Designing a nanobody against an ANTAR domain-containing protein from Paenibacillus

The chemical problem at this site is to cover greasy surface without stranding the charges beside it. On the target, an ANTAR domain-containing protein from Paenibacillus, helical residues offer a hydrophobic patch bordered by arginines and an aspartate, with strands and a polar, acidic loop nearby. Any polar group that a binder shuts away from water needs a new partner. All structures and binding outcomes here are computed, and none is measured.

Target sequence: MKSLLVFFSDSCQPAAHMIDCLNAIGMDVISVYEAEDLTVKTYEPDGIILCCTEQRLNVWLDVLARQFELPVWWWCQSSGFMTGPAHHIEGILTSSMSPPELQWALVVGLNNYENRRSVQRQIEQLQEKLDERKLIERAKGILVKTTGMSEDEAFKYLRNKAMKERKKMAAISSTIVDLYGPLMER

Starting nanobody: QVQLVESGGGLVQAGGSLRLSCAASGFTFTNYIMWWYRQAPGKEREWVAAILYSDGHTWYADSVKGRFTISRDNAKNTVYLQMNSLKPEDTAVYYCNVELLSRGIISAEYWGQGTQVTVSA

Predicted structure:
């Protein structure tokens, strides 16, 4: 982790101290200068520090999540009690943290973010595989019902057609399901 | 200079409706977020709703979801808060606030003067 994008809501004024602390632990700080440029990527930050009030936190987290796939820490200026963590933050940072504590919070948050991303990718891959199997099974069912072939014959038909057309069996199956599925299946 | 003027407050019976307006002037930015806040007597100011200028996405506090709707008219630089099924606990001064998403880190936040909403039982 080498560079951080720091984002301020107006209620979060003392940016210079935070920037100095981040620089002291070897982080490059990137400032956002224009609102439309939330979509302009001139550089590749490794994470985001959001400085805002607790009341604005969930809104800003949603705004940032729509723009970036980056870990987000909340710079909390409140010295008081906090009421439940926001979803999707990697940690809470405060001005009372020493540079080693700040560095530790960033490292732990980044590790948690990367682990969560890895698990999410695995879930997406498994869901895709399940969807493919589901399509093949539905297409087999349609072929059995409409032509009277066995399940084994339906599988071989789909496999042979996929080979001839140089497509995945799931793609062939999707075509069959799209053409006949609403009329044949319940 | 940026100015925000709220209007549309007043007295209404419980179950009634009001539409608040926040007219904005004095800025040329094309990206901002508008907030509605309210403050009841003796209570801290609390967030009610927000709208993002760029795509019109909206957020609501749990206490007003399903009853209040925030919307905008970009041609008039005006944001609206439609308040339906009003309850006595909605009685407060309602403030609009704009947070301009501009260059620099700080201080393009502006508040209106507020408009009173009173809901009688």
């Amino acid at each position: 982790m080498k560079s951080l994008l720091v984002f301020f809501s107006d209620s979060c004024q003392p940016a210079a101290h935070m920037i100095d602390c981040l620089n002291a632990i070897g982080m490059d700080v990137i400032s956002v200068y224009e609102a439309e440029d939330l979509t302009v990527k001139t550089y590749e930050p490794d994470g985001i520090i959001l400085c805002c009030t607790e009341q604005r936190l969930n809104v800003w987290l949603d705004v940032l999540a729509r723009q970036f796939e980056l870990p987000v820490w909340w710079w909390c200026q409140s010295s008081g009690f906090m009421t439940g963590p926001a979803h999707h933050i990697e940690g809470i940072l405060t001005s009372s943290m020493s540079p080693p504590e700040l560095q530790w919070a960033l490292v732990v948050g980044l590790n948690n973010y990367e682990n969560r991303r890895s698990v999410q990718r695995q879930i997406e891959q498994l869901q895709e595989k399940l969807d493919e199997r589901k399509l093949i099974e539905r297409a087999k069912g349609i072929l059995v019902k409409t032509t009277g072939m066995s399940e084994d014959e339906a599988f071989k038909y789909l496999r042979n057609k996929a080979m001839k057309e140089r497509k995945k069996m799931a793609a062939i199956s999707s075509t069959i399901v799209d053409l006949y599925g609403p009329l044949m299946e319940r | 200079q940026v100015q925000l003027v709220e209007s549309g407050g007043g007295l209404v019976q419980a179950g009634g409706s009001l539409r608040l307006s926040c007219a904005a002037s004095g800025f040329t930015f094309t990206n901002y977020i508008m907030w509605w806040y309210r403050q009841a007597p003796g209570k801290e100011r609390e967030w009610v709703a927000a709208i993002l200028y760029s795509d019109g996405h909206t957020w609501y506090a749990d206490s007003v979801k399903g009853r209040f709707t925030i919307s905008r008219d970009n041609a008039k630089n005006t944001v609206y808060l439609q308040m339906n099924s009003l309850k006595p606990e909605d009685t407060a001064v309602y403030y609009c606030n704009v947070e301009l998403l501009s260059r620099g880190i700080i201080s393009a936040e502006y508040w209106g003067q507020g408009t009173q909403v009173t809901v009688s039982a």

Residues are numbered sequentially along each chain, without an antibody numbering scheme. At the start, binder W35, W47, W59 and L101 cover the target's hydrophobic patch of V59, W60 and V63, while binder Y37, N97, E99 and E109 surround target R56. Every substitution is in the binder, and each mutant is compared with the parent sequence, meaning the best design so far.

Mutant 1. Carrying E99D+S102D+I106F, all in CDR3, the binder is greatly impaired in predicted binding. E99 normally forms a salt bridge with target R56 and hydrogen bonds to S9, W60 and the D10 backbone, while the other two positions only graze the target. Aspartate keeps the charge but may be too short for this network. The mutant has no reliable pose, and the three effects cannot be separated.

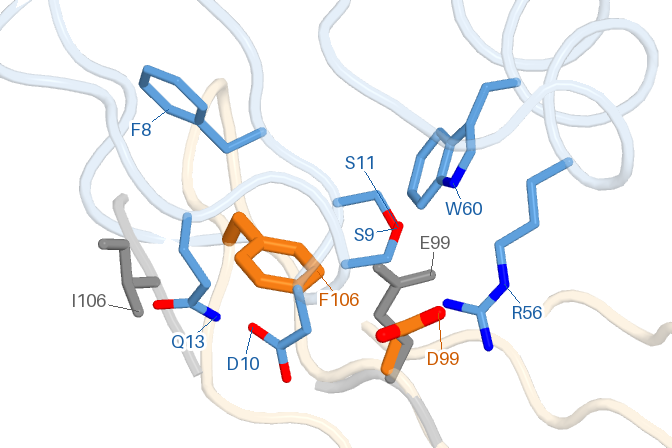
I106F and E99D near target S9, D10, R56 and W60, with old side chains gray, new ones orange and target residues blue. Dashes in these pictures mark polar contacts in a single prediction; a bond that most other predictions lack is treated as absent in the text.

Mutant 2. With I33L+H57R+S107A, the binder is predicted to hold the target far more loosely. In the parent sequence, I33 of CDR1 brushes target V59 and W60, H57 of CDR2 lies against target R66, and S107 makes no lasting contact. Arginine at 57 brings two positive charges together, but with three substitutions and no dependable complex, we cannot assign the blame.

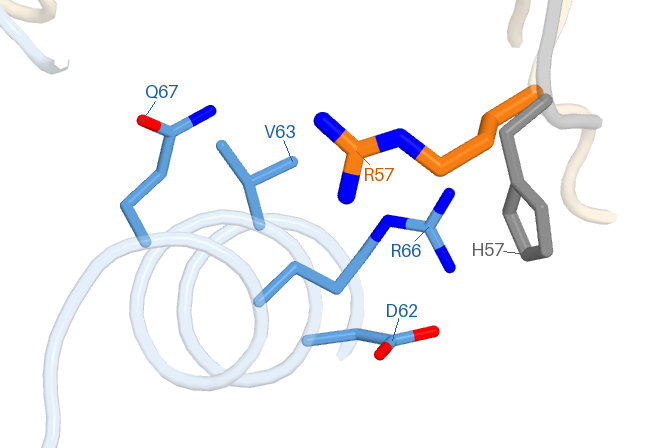
H57R beside target D62, V63, R66 and Q67.

Mutant 3. I33Y+L101Y+I105N makes predicted binding much weaker. Binder L101 rests on target W60, I33 lies at the edge of that patch, and I105 has no regular partner. Two bulky tyrosines might crowd the tryptophan, although the mutant yields no trustworthy structure in which to check this.

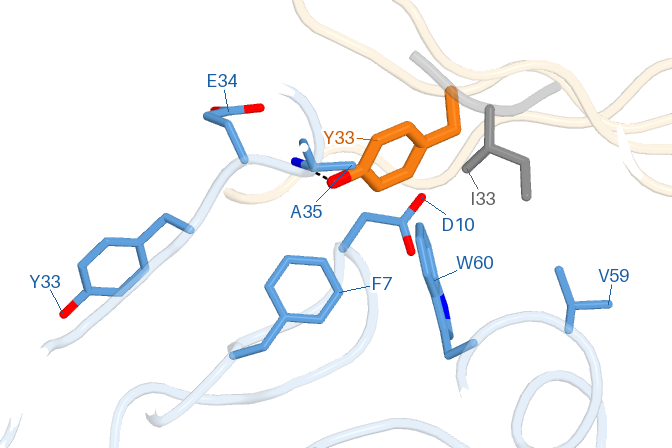
I33Y with target V59 and W60 among the residues shown.

Mutant 4. According to the prediction, S107V alone severely impairs recognition of the target, leaving no convincing binding position. Binder S107 has no persistent contact to lose, so the contacts do not explain this. A branched side chain may alter the shapes available to CDR3 in this sequence.

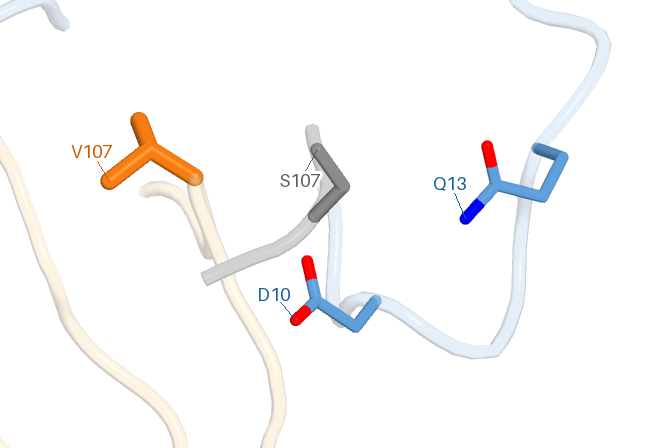
S107V with target D10 and Q13.

Mutant 5. Carrying I105P, the binder is impaired in modelled binding and has no well-defined pose. Here too, the original residue has no steady partner on the target. Proline restricts the backbone and removes an amide hydrogen, so an effect on loop shape is plausible.

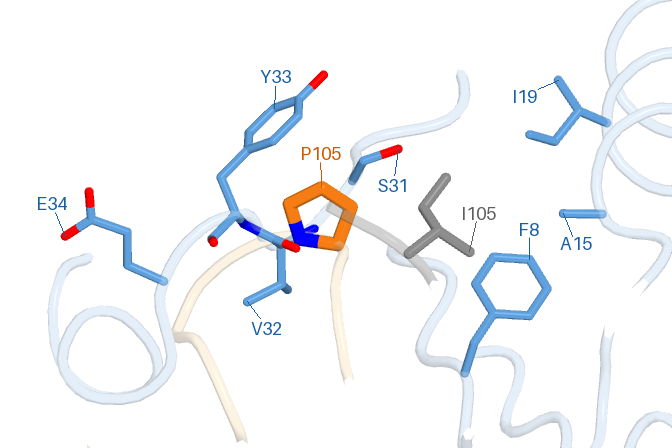
I105P with target F8, V32, Y33 and E34.

Mutant 6. With H57R+I106S+S107V, the binder is predicted to hold the target more tightly. R57 stays against the like-charged target R66 but adds a hydrogen bond to the D62 backbone. Where I106 only grazed target D10, S106 nestles against F7 and W60. V107 lightly meets target V32 and Y33, and binder E109 gains a hydrogen bond to the target's S11 backbone.

Notice that H57R and S107V have both appeared in mutants that fared badly. The small serine may let CDR3 settle differently, but it is never tested alone, so the credit belongs to the combination. All three substitutions enter the parent sequence.

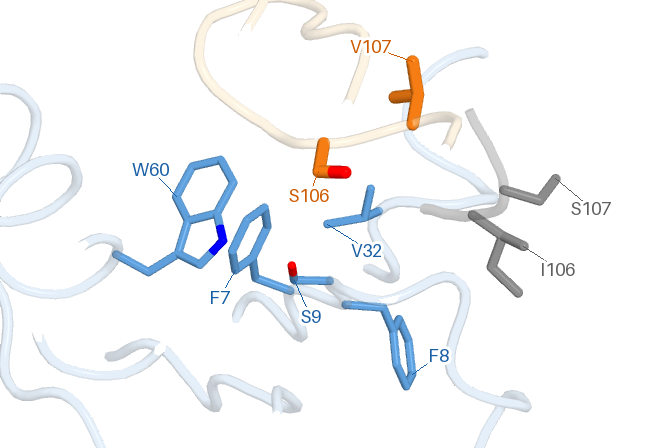
I106S and S107V near target F7, F8, V32 and W60.

Mutant 7. R57K+G104W+I105L makes computed binding weaker. K57 remains close to target R66 but lacks arginine's hydrogen bond to the D62 backbone. W104 gains packing against target F7 and Q67, while position 105 shifts from target F7 and V32 to V32 and Y33. Binder R103 picks up a bond to the target's E36 backbone, but binder W47 loses target V59 and binder E99 loses its bond to target S9. The new contacts apparently do not repay these losses.

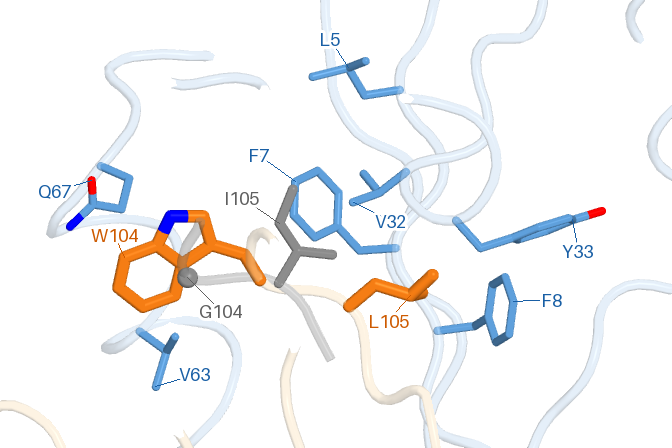
I105L and G104W near target F7, V32, Y33 and Q67.

Mutant 8. In the model, E109T sharply impairs recognition, and no credible complex emerges. E109, in CDR3, forms a salt bridge with target R56 and hydrogen bonds to the D10 and S11 loop, though it also lies near the negative charge of D10. Threonine removes that repulsion along with the salt bridge, which is probably the more valuable interaction.

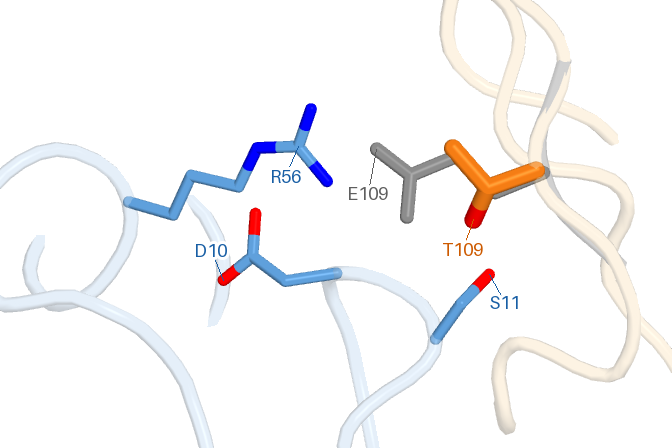
E109T beside target D10, S11 and R56.

Mutant 9. Carrying W35V+E99D+I105V, the binder is far poorer in predicted binding and cannot be placed reliably. Each substitution shortens a side chain in contact: W35 of CDR1 spans target R56, V59 and W60, E99 pairs with R56, and I105 lies on F7 and V32. Gaps could open at any of these places. E99D has now featured in two large losses, though never alone.

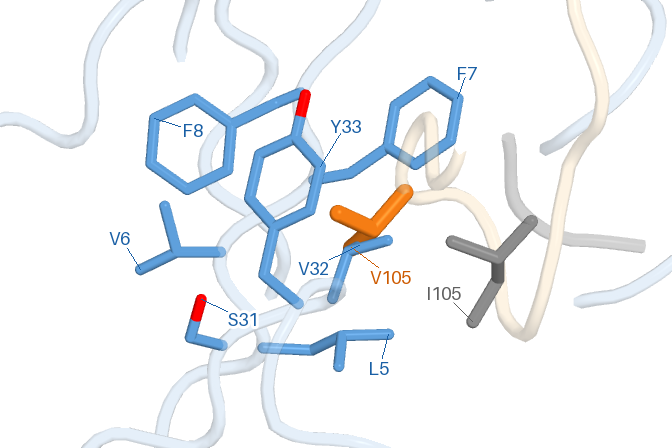
I105V near target L5, F7, V32 and Y33.

Mutant 10. With W35M+R103M+S106K, the binder is expected to bind far more loosely, and its placement is uncertain. Methionine lacks the broad ring of W35, and R103 has only glancing contacts, including target A35 and L38. Lysine puts a long, charged chain where S106 fits against target F7 and W60. Lost packing and crowding are both plausible causes.

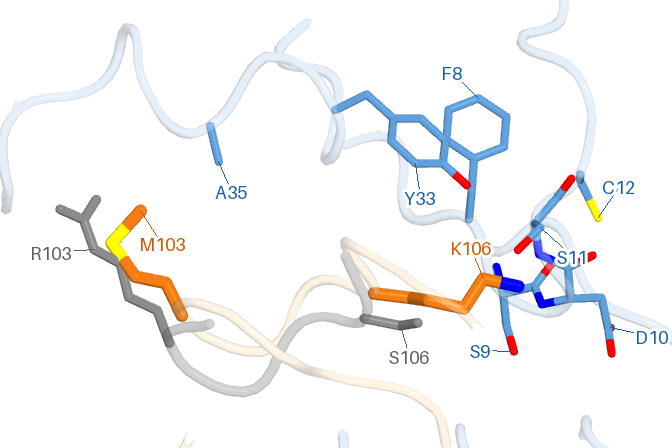
R103M and S106K with target F8, S9, D10, Y33 and A35.

Mutant 11. S102D makes predicted binding much weaker, with no dependable pose. Binder S102 has no sustained target contact, so the contacts offer no explanation. The added negative charge might disturb CDR3 or be unwelcome near the target's acidic loops. This substitution could also have contributed to the loss in mutant 1.

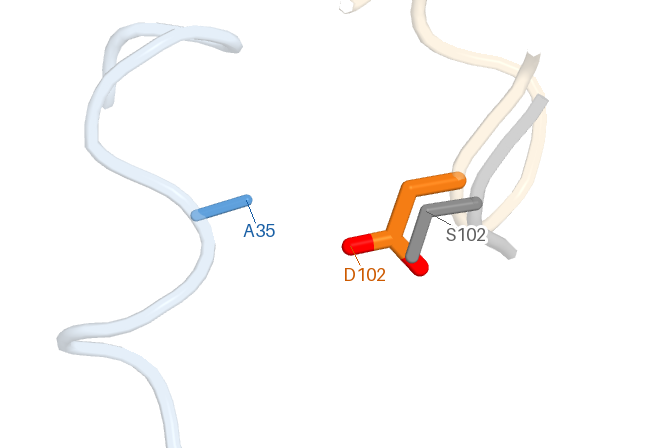
S102D with target A35.

Mutant 12. By the model's account, W35Y greatly impairs recognition, leaving the complex unresolved. This substitution isolates the binder tryptophan that lies across target R56, V59 and W60. Tyrosine is aromatic too, so the result suggests that the size and shape of the indole ring matter.

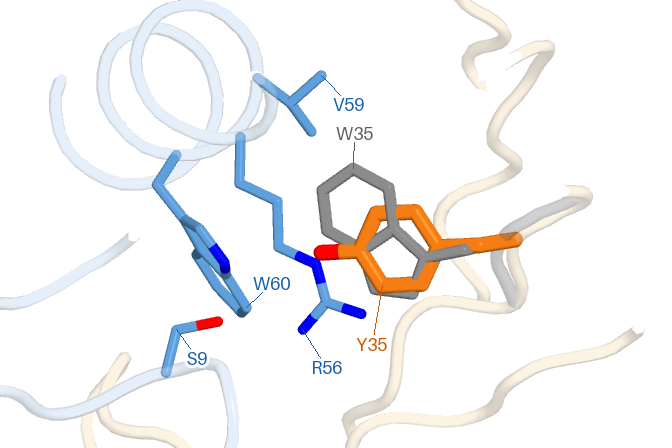
W35Y beside target S9, R56, V59 and W60.

Mutant 13. Carrying R57H+E99Q+V107S, the binder is heavily impaired in computed binding and has no secure pose. Two substitutions restore starting residues, removing the arginine that bonds to the target's D62 backbone and the valine that brushes V32 and Y33. Q99 keeps glutamate's length but cannot form its salt bridge with target R56. That is a likely cost, although the reversions may contribute.

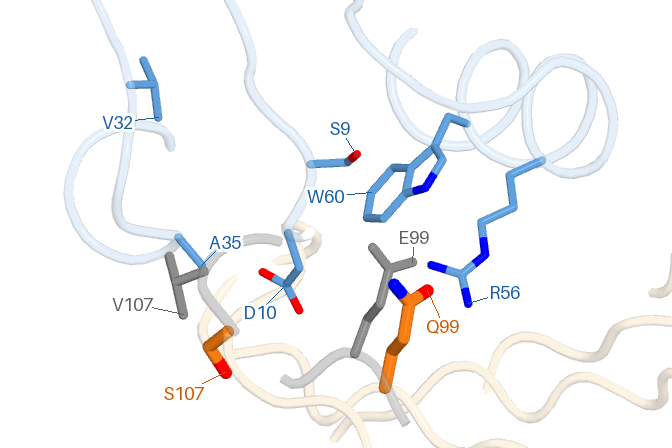
E99Q and V107S with target S9, D10, V32, R56 and W60.

Mutant 14. With L101Y, the binder is predicted to hold the target more loosely. Tyrosine lies against target W60, as leucine does, and the changes in contact appear elsewhere. Binder L52 gains target V63, but binder W47 loses target V59 and binder W59 loses target V63. The larger ring may shift the binder on the hydrophobic patch, so a substitution can keep its own contact and still cost others.

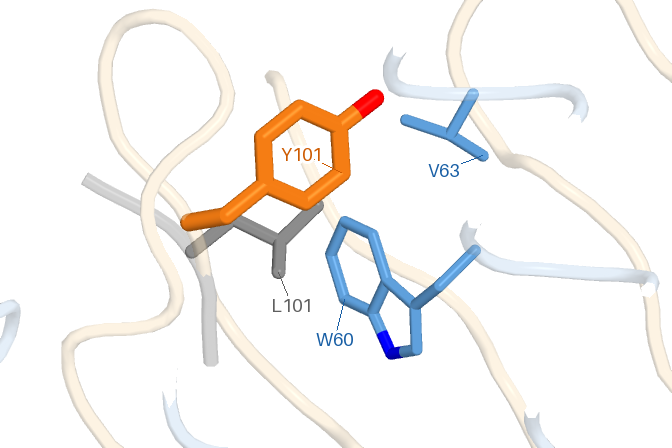
L101Y beside target W60 and V63.

Mutant 15. W35Q+W59L+I105W makes modelled binding much weaker, without a clear binding position. Besides giving up W35, this mutant removes the CDR2 tryptophan that covers target V59, D62 and V63 and hydrogen bonds to D62. Leucine is smaller and cannot make that bond. A tryptophan at 105 might also crowd target F7 and V32, but the individual costs are unknown.

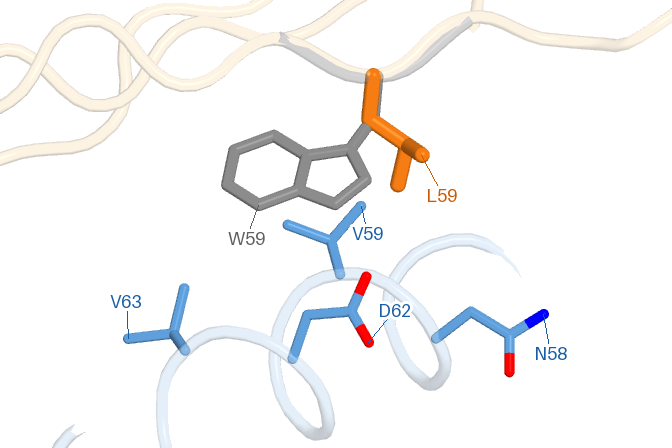
W59L near target N58, V59, D62 and V63.

Mutant 16. The model predicts that E109Q badly impairs recognition, and it finds no convincing complex. Glutamine has the reach of glutamate and could in principle still hydrogen bond to the target's D10 and S11 loop. What it lacks is a charge to pair with target R56. Together with E109T, this points to a need for an acidic side chain.

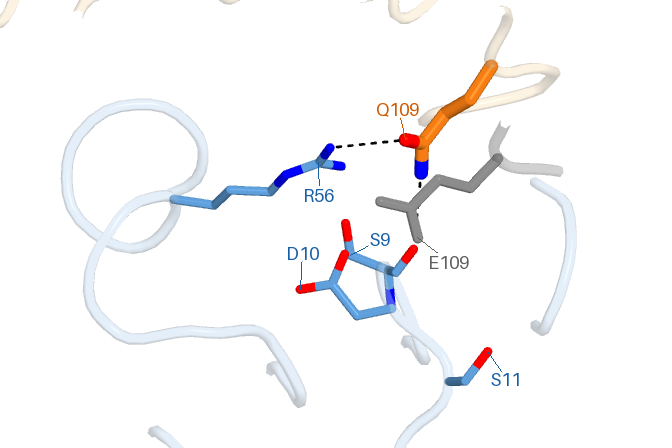
E109Q beside target S9, D10, S11 and R56.

Mutant 17. Carrying R57Q+N97G+S106R, the binder is much worse in predicted binding and finds no reliable placement. It loses the arginine that bonds to the target's D62 backbone and the asparagine that bonds to target R56. As in mutant 10, a long basic residue replaces the serine against target F7 and W60. Any of these could contribute.

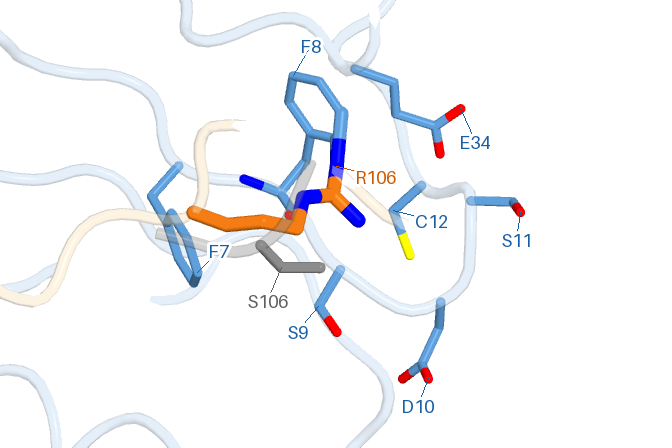
S106R near target F7, F8, S9 and D10.

Mutant 18. With E109D, the binder is predicted to hold the target more tightly. Aspartate keeps the salt bridge with target R56, while giving up both the hydrogen bonds to the D10 and S11 loop and the close approach to D10's charge. Binder S106 gains a bond to the target's F8 backbone and binder V107 settles on target A35, although binder D55 loses its salt bridge with target R66.

The shorter acid seems to keep the useful attraction while easing the repulsion. This also fits the threonine and glutamine results, since both sacrifice the attraction. E109D is carried forward.

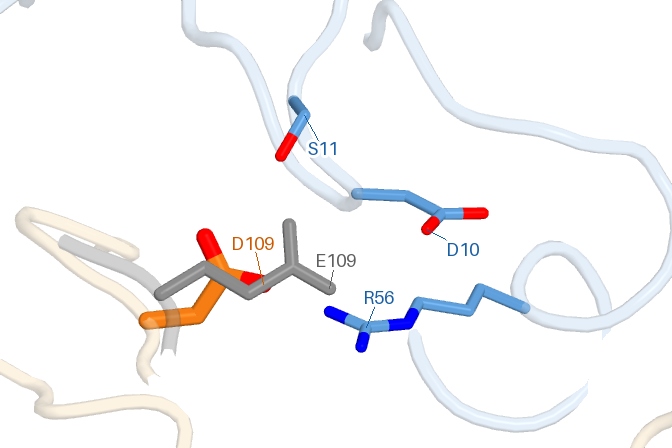
E109D beside target D10, S11 and R56.

The best design overall is the starting nanobody with H57R+I106S+S107V+E109D. Its predicted binding is far better than at the start, though the modelled interface is only moderately certain.

Final nanobody: QVQLVESGGGLVQAGGSLRLSCAASGFTFTNYIMWWYRQAPGKEREWVAAILYSDGRTWYADSVKGRFTISRDNAKNTVYLQMNSLKPEDTAVYYCNVELLSRGISVADYWGQGTQVTVSA

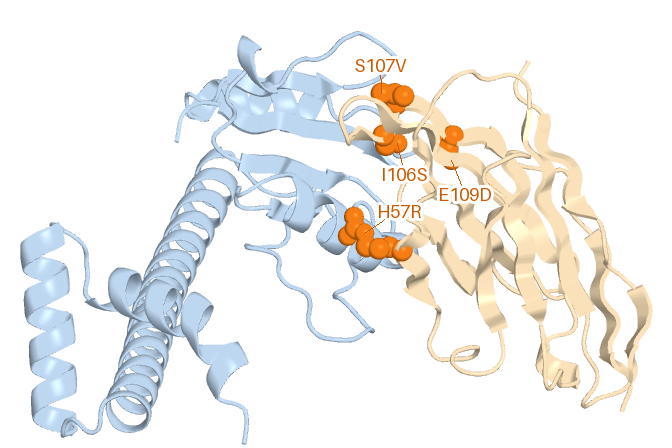
The final complex, with the target pale blue, the binder pale orange and side chains that differ from the start as orange spheres.

What does this target want from a binder? The predictions favor a polar cluster around target R56, with hydrogen bonds from binder Y37 and N97 and salt bridges from positions 99 and 109. At 109 they favor a short acid that stays clear of target D10. Glutamate remains at 99, though its alternatives are tested only in combinations.

Over target V59, W60 and V63, the predictions favor tryptophan at binder position 35 and leucine at 101, with W47 and W59 completing the cover. In CDR3, I105 meets target L5, F7 and V32, a small S106 fits against F7 and W60, and V107 rests on A35. Serine 106, valine 107 and arginine 57 are supported as a set, and the arginine's bond to the target's D62 backbone is not seen in the final model.

The predictions argue against neutral residues at 109, tyrosine at 35 or 101, aspartate at 102 and proline at 105, and less directly against long basic side chains at 106. They also advise care with CDR3 residues that make no steady contact, since changing these can still weaken predicted binding.